The surface that this nanobody covered, on the GSKIP domain-containing protein of Giardia intestinalis, was mostly helical. It comprised a hydrophobic patch, an N-terminal helix bearing acidic and polar side chains, and the loop at the target's C terminus.

Target sequence: MLMVAEELEYIRSRSAAGDFELIDVLDHNSTEATFTLRLHGVLFTVHLSEAGFKVLSPPEHATQIGYPTIEGLLMSQSQQFTDDFFAQVCSKLESGSKTS

Starting nanobody sequence: EVQLVESGGGVVQPGRSLRLSCAASGFTISDDGMHWVRQAPGKGLEWIGNIDPRGGTRYNPSLKSLVTISRDDSTNTLYLQMNSLRAEDTAIYYCARLDLQPGFDTYWGKGTLVTVSS

Here is the predicted structure of the unmutated complex.
Amino acid sequence: MLMVAEELEYIRSRSAAGDFELIDVLDHNSTEATFTLRLHGVLFTVHLSEAGFKVLSPPEHATQIGYPTIEGLLMSQSQQFTDDFFAQVCSKLESGSKTS
Amino acid sequence: EVQLVESGGGVVQPGRSLRLSCAASGFTISDDGMHWVRQAPGKGLEWIGNIDPRGGTRYNPSLKSLVTISRDDSTNTLYLQMNSLRAEDTAIYYCARLDLQPGFDTYWGKGTLVTVSS
């Protein structure tokens, strides 16, 4: 079951952490939301529904399929986002403990 | 204590499929973000993907159509399904418990070797 409010709260938390800049939530209800975010100078309009996350604009980034997570969508749109996400994971691994 | 034990690695021919397992103990696998990463000989770590507590998955775009991450909460086990294997998939594969949010401890296993060779 899609939980739009939980997804928006997660998105706000990732924006506060600096992963991207959430600009505005244009519309939302219990089943869908439309919001704008900025990633590396590019402004994306994103729609969230039961079909997942889709880019609506700009037209050259518009997607025909939905992604189940915001990170999946942004990785599909930006190699820099992908590299930054991976760097965060690797940093956590390097500071963590190997078992056995 | 937290333990993660990978298994299912071995020598496999190109074009075949392989499923890796990661048996977790000392925590409930659905409580944390679980990741697969790999390291090819002489290379740095490469992130494969993750599954979050709600079951949402994320994948490295370069591997998205070739891999699937799942978990079985009843056996506390994480899985990596890999299809259409190529020589460049030769690596040590690690599972990891980690979350990017502060306050979560990070653990990873010793890995399982996959060699893709004819």

All structures and outcomes here were computed, and none was tested at the bench. Residues are numbered sequentially along each chain, without an antibody numbering scheme.

In the starting model, the binder's framework residue W47 lay against target M75, F85, F86 and V89, while its W108 rested on target L93 and paired with the backbone of the C-terminal loop. Each mutant carried one replacement and was compared with the current lead, meaning the best design up to that point.

The first mutant carried Y59N in CDR2. Of the two, the starting design and this mutant, the better predicted binder was by far the starting design. The tyrosine had only grazed target M75, yet with asparagine the complex could not be modelled reliably. So slight a contact did not explain the loss, though the ring may have supported the nanobody's own structure.

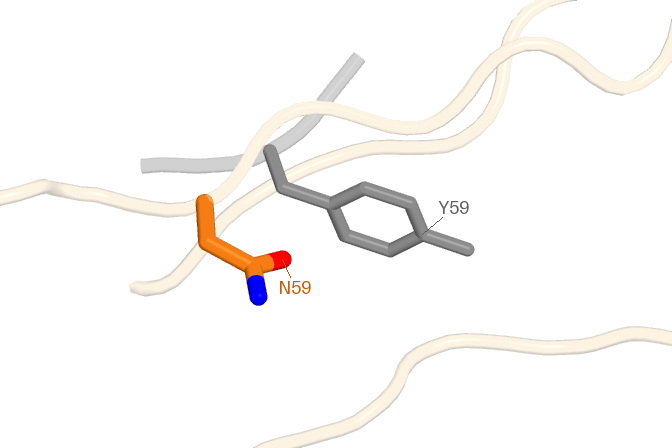
Y59N is shown with no target residue near enough to draw; in the close-ups, the old side chain is gray, the new one orange and any target residues blue. The close-ups each come from a single predicted structure, whose polar contacts are dashed; some don't hold up in repeat predictions, and the text doesn't count them.

Basically, R54K in CDR2 pushed predicted binding sharply downward. The arginine had formed salt bridges with target E6 and E7, and the lysine mutant had no dependable placement on the target. Since lysine kept the positive charge, the site probably also needed arginine's reach or its broad, hydrogen-bonding guanidinium group.

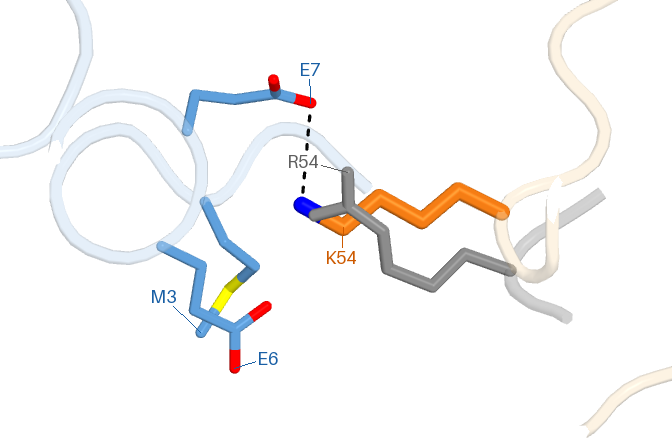
R54K is shown with target M3, E6 and E7.

The L98G mutant, altered in CDR3, was predicted to be a far worse binder than the current lead. The leucine had rested against target V89 and K92, and without it no convincing complex emerged. Glycine presumably left a gap in the hydrophobic packing and also loosened the loop.

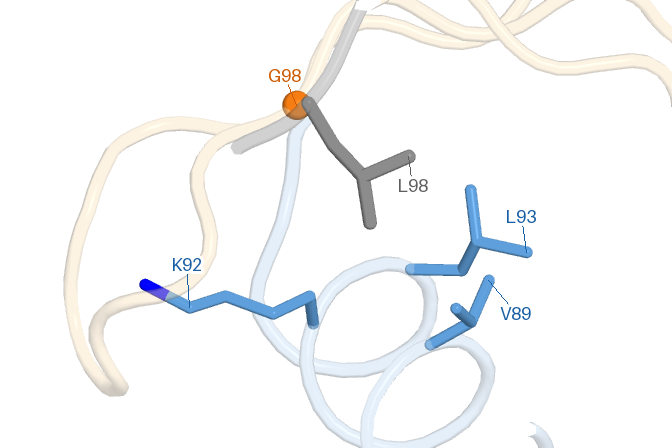
L98G, laid onto the earlier design's pose, is shown with target V89, K92 and L93.

Under T106V in CDR3, the interface was expected to become much weaker. The threonine had touched target K92, L93 and G96 and made a backbone hydrogen bond with S97, whereas the mutant's position on the target was uncertain. Valine has nearly the same shape, with a methyl in place of the hydroxyl, which suggested that the hydroxyl mattered.

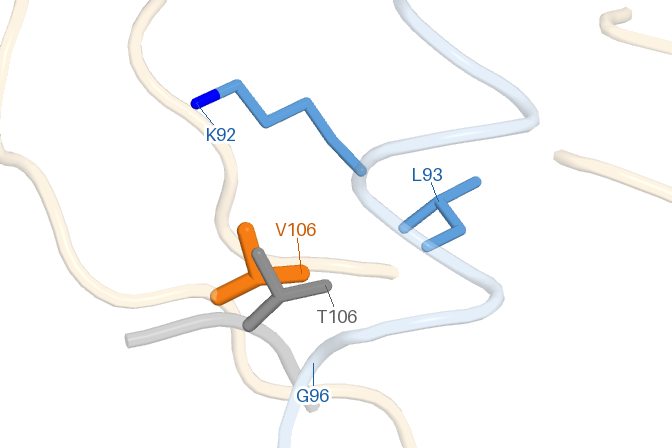
T106V is shown with target K92, L93 and G96.

What R58H in CDR2 produced was much weaker predicted binding. The arginine had lain along target T69 and E71, forming a salt bridge with the latter, and the mutant could not be placed with confidence. Histidine, rigid and mostly neutral, may have given up that charge pair without fitting well enough to compensate.

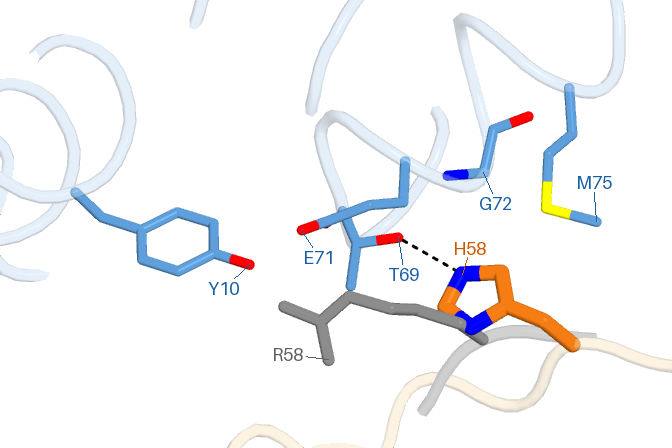
R58H is shown with target Y10, T69, E71, G72 and M75.

Between the current lead and the R54N mutant, the prediction strongly favored the lead. No trustworthy complex remained once the arginine that bridged to target E6 and E7 was gone. Asparagine offered neither length nor charge, and together with the lysine result this pointed to a specific preference for arginine opposite those glutamates.

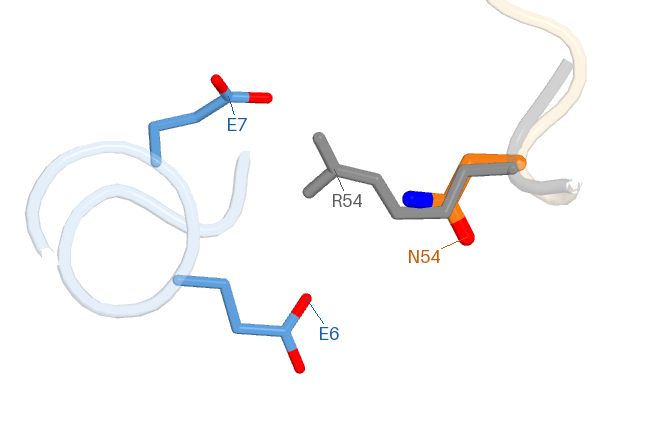
R54N, laid onto the earlier design's pose, is shown with target E6 and E7.

R58N pushed predicted binding upward, and this mutant became the current lead. The salt bridge to target E71 disappeared, but asparagine hydrogen-bonded to target T69 and the backbone of G72, and it touched M75. In CDR3, binder L100 gained contact with target R14, while binder Q101 met target Y10 and hydrogen-bonded to S13. A compact amide apparently suited this spot better than arginine or histidine, perhaps letting the nanobody settle closer.

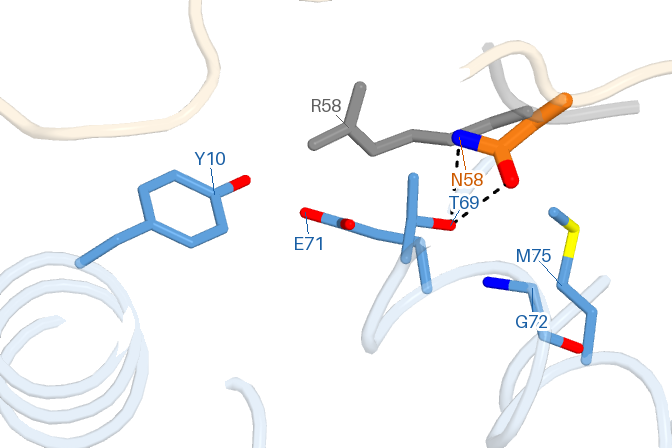
R58N is shown with target Y10, T69, E71, G72 and M75.

Against this target, the CDR3 mutant L100G was modelled as a far worse binder than the current lead. The leucine had sat among target R14, F85, Q88 and V89, and the glycine mutant gave no reliable binding arrangement. The likely cost was the loss of a side chain that spanned the N-terminal helix and the hydrophobic patch.

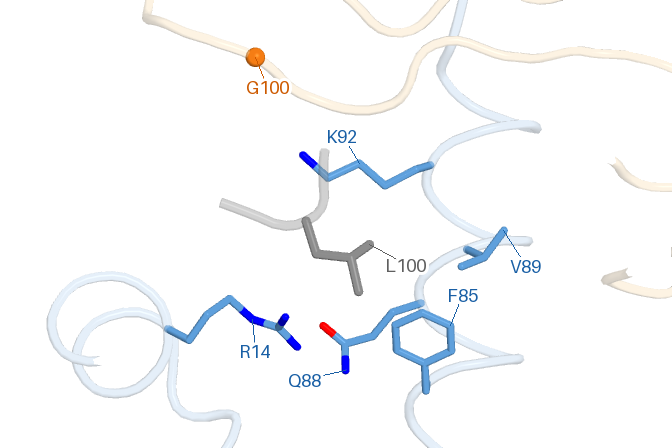
L100G, laid onto the earlier design's pose, is shown with target R14, F85, Q88, V89 and K92.

Under Q101G in CDR3, the predicted interface became weaker. The glutamine had leaned on target Y10 and S13, hydrogen-bonding to the serine. Glycine made a backbone hydrogen bond to target K92 instead, and binder L100 lost touch with target R14. The new bond seemed a poor exchange for the hold on the N-terminal helix.

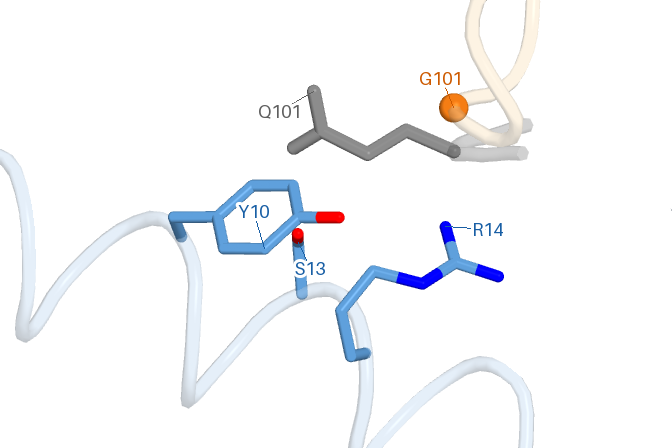
Q101G is shown with target Y10, S13 and R14.

What T106V produced, this time in the lead carrying N58, was weaker computed binding. Valine kept threonine's contacts with target K92, L93 and G96 and the backbone bond with S97, although binder L98 came away from target V89. The contacts at the replaced position did not explain the result, so the hydroxyl may have acted by shaping CDR3.

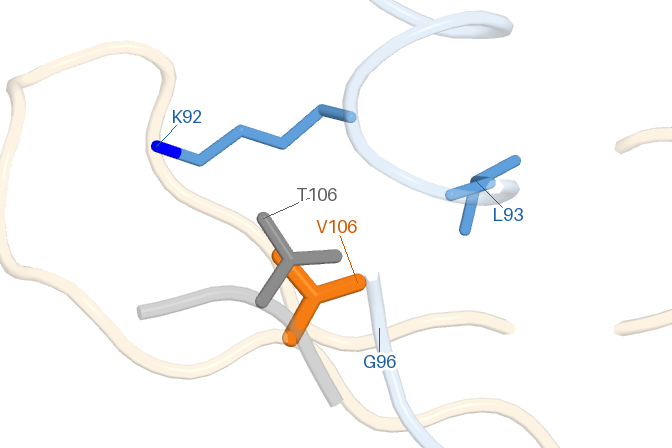
T106V is shown beside target K92, L93 and G96.

Of the current lead and the CDR2 mutant D52N, the better predicted binder was the mutant, by a wide margin. It became the lead, now carrying both N52 and N58. Aspartate and asparagine alike only brushed target T69, so the contacts gave no explanation. One possibility was that removing a negative charge eased repulsion from acidic target residues such as E71, or lowered the cost of shielding the side chain from water.

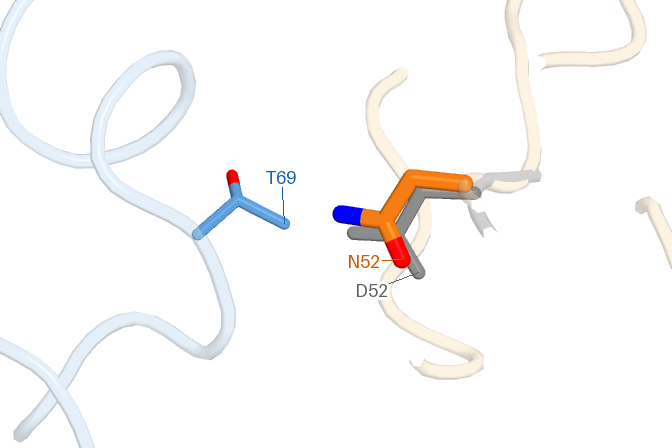
D52N is shown with target T69.

Basically, D99E in CDR3 moved predicted binding upward, and it too was carried forward. Like the aspartate, the glutamate made only glancing contact with target Y10 and K92. Elsewhere, binder R54 gained packing against target E6, and binder P102 shifted from target A17 to A16, while binder L98 and Q101 let go of target K92 and Y10, respectively. The extra methylene may have helped indirectly, adjusting the loop while preserving its charge.

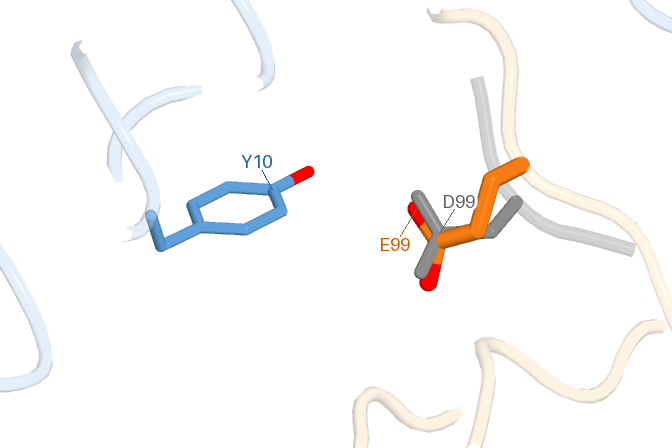
D99E is shown with target Y10.

The L100W mutant was predicted to bind the target far less well than the current lead. Tryptophan retained leucine's contacts with target R14, F85, Q88 and V89, reached K92 and hydrogen-bonded to Y10. However, binder Q101 lost its hold on target S13 and R14, including the hydrogen bond. The bulky ring appeared to have gained its contacts at the expense of its neighbor's.

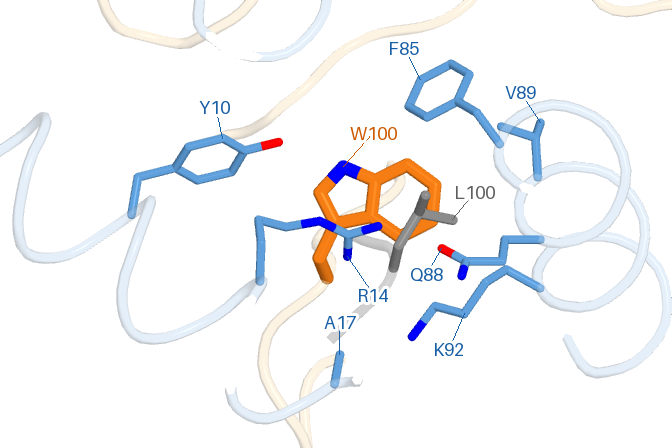
L100W is shown with target Y10, R14, A17, F85, Q88, V89 and K92.

Under T106V, now in the lead that also held N52 and E99, the modelled interface became much weaker. Valine again preserved the local contacts, but others shifted. Binder L45, P61 and L98 picked up target E94, F86 and K92, respectively, while binder Q101, P102 and Y107 lost target R14, A16 and S97. Losses in three backgrounds strengthened the inference that threonine's hydroxyl helped to position CDR3.

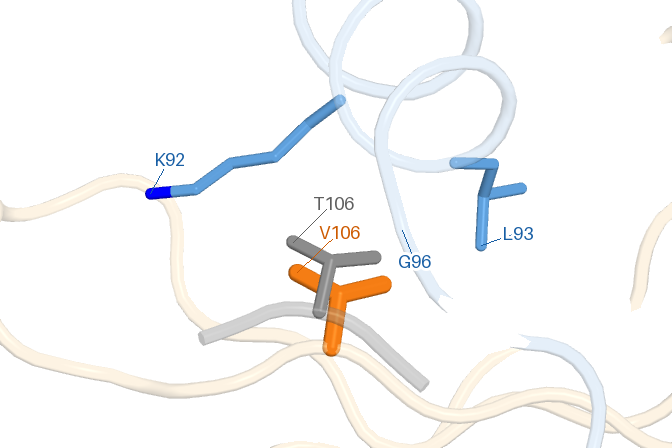
T106V is shown against target K92, L93 and G96.

What Q101G produced in this later lead was much weaker predicted binding. Glutamine's hydrogen bond to target S13 and its packing against S13 and R14 gave way to a backbone bond with K92. Binder L98 and F104 also engaged target K92, and binder N58 reached target M75, but binder L100 and P102 left target R14 and A16. As before, CDR3 seemed to slip away from the N-terminal helix.

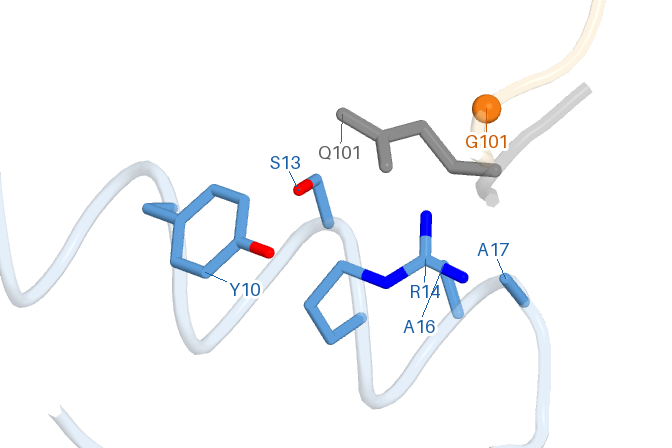
Q101G is shown with target Y10, S13, R14, A16 and A17.

Between the current lead and the L98H mutant, the lead was much the better computed binder. The leucine had nestled against target V89 and L93, and with histidine no credible complex was obtained. A polar ring probably matched these aliphatic side chains poorly. Taken with the glycine result, this suggested a need for hydrophobic bulk at the position.

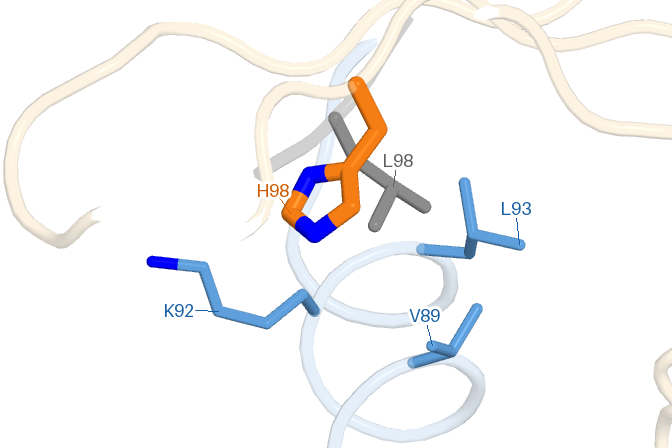
L98H is shown with target V89, K92 and L93.

E99Q pushed predicted binding steeply downward. Where the glutamate had only skimmed target Y10 and K92, glutamine made a backbone hydrogen bond to K92, and binder P102 lost target A16. These small changes hardly accounted for so large a drop. Because the two side chains are similar in size, the negative charge was the likelier factor, perhaps through longer-range attraction to target K92 or R14.

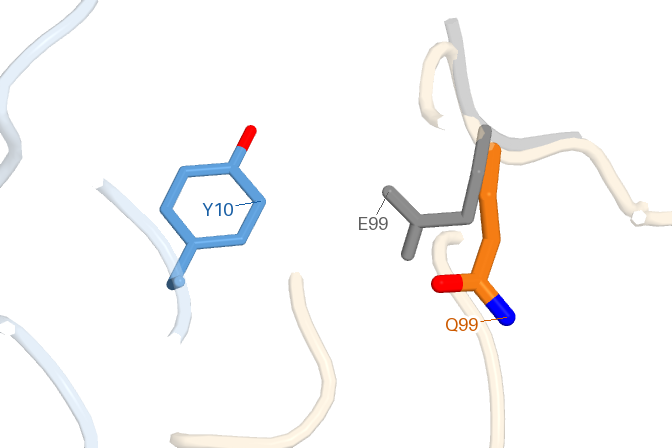
E99Q is shown with target Y10.

Regarding the target, the L100Y mutant was expected to be a far worse binder than the current lead. Tyrosine kept leucine's packing partners and added a backbone hydrogen bond to target K92, while binder N58 and L98 gained target M75 and K92. Yet binder Q101 and P102 parted from target R14 and A16. As with tryptophan, a large aromatic ring seemed to displace the adjoining part of the loop.

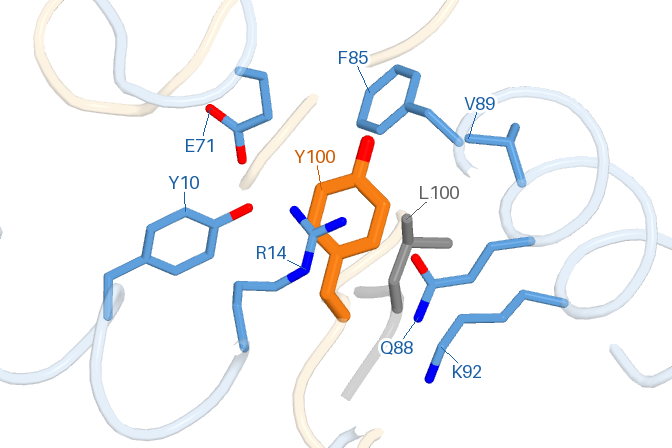
L100Y is shown with target Y10, R14, E71, F85, Q88, V89 and K92.

Under N58H, the interface was predicted to become much weaker. Histidine still hydrogen-bonded to target T69 and also touched E71 and M75, but asparagine's bond to the backbone of target G72 was gone. Binder R54 also lost its packing against target E6, E7 and Y10. The ring may have been too large to let CDR2 sit properly, consistent with its earlier result at this position.

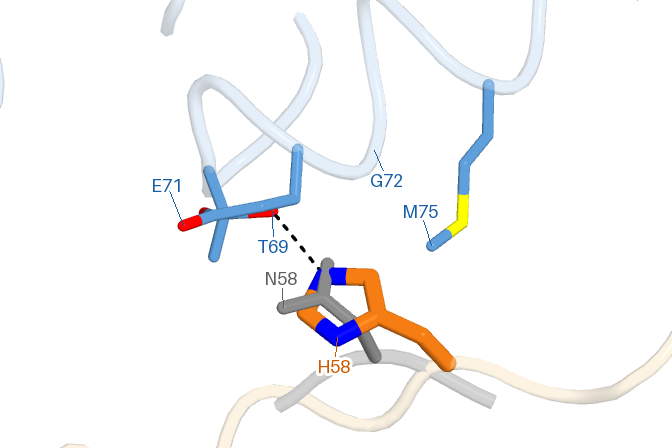
N58H is shown with target T69, E71, G72 and M75.

The best design overall combined D52N, R58N and D99E. It was predicted to bind far better than the starting nanobody, and its interface was modelled with confidence.

Final sequence: EVQLVESGGGVVQPGRSLRLSCAASGFTISDDGMHWVRQAPGKGLEWIGNINPRGGTNYNPSLKSLVTISRDDSTNTLYLQMNSLRAEDTAIYYCARLELQPGFDTYWGKGTLVTVSS

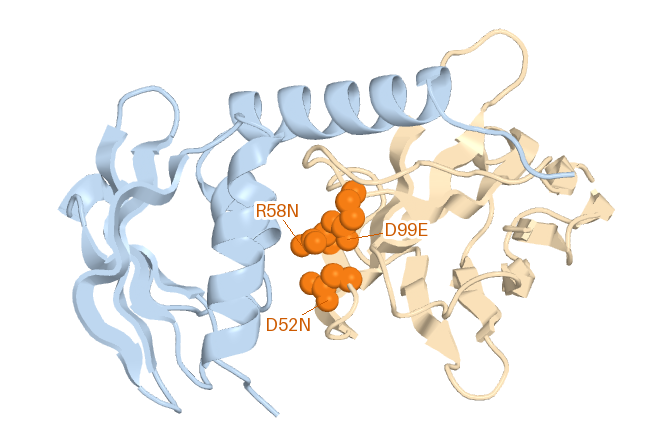
The whole final complex is shown with the target pale blue, the binder pale orange and the side chains changed by D52N, R58N and D99E as orange spheres.

The predictions favored a binder that held the hydrophobic patch, the N-terminal helix and the C-terminal loop together. In the framework, W47 covered the patch, V37, L45 and W108 gathered around target L93, and binder W108 paired with the backbone of target S97 and T99, although these binder positions were never varied. In CDR2, the preferred residues were arginine at 54 opposite target E6 and E7, a small amide at 58 for target T69 and G72, neutral asparagine at 52 and tyrosine at 59. In CDR3, they were leucines at 98 and 100 against the patch, an acid at 99 with glutamate ahead of aspartate, glutamine at 101 for target S13, and threonine at 106 beside the C-terminal loop.

The predictions argued against glycine at binder positions 98, 100 and 101, large aromatics at 100, histidine at 58 or 98, and asparagine at 54 or 59. Even the conservative replacements R54K, E99Q and T106V were costly. Extra contacts around target K92 did not compensate when CDR3 lost part of its hold on the N-terminal helix.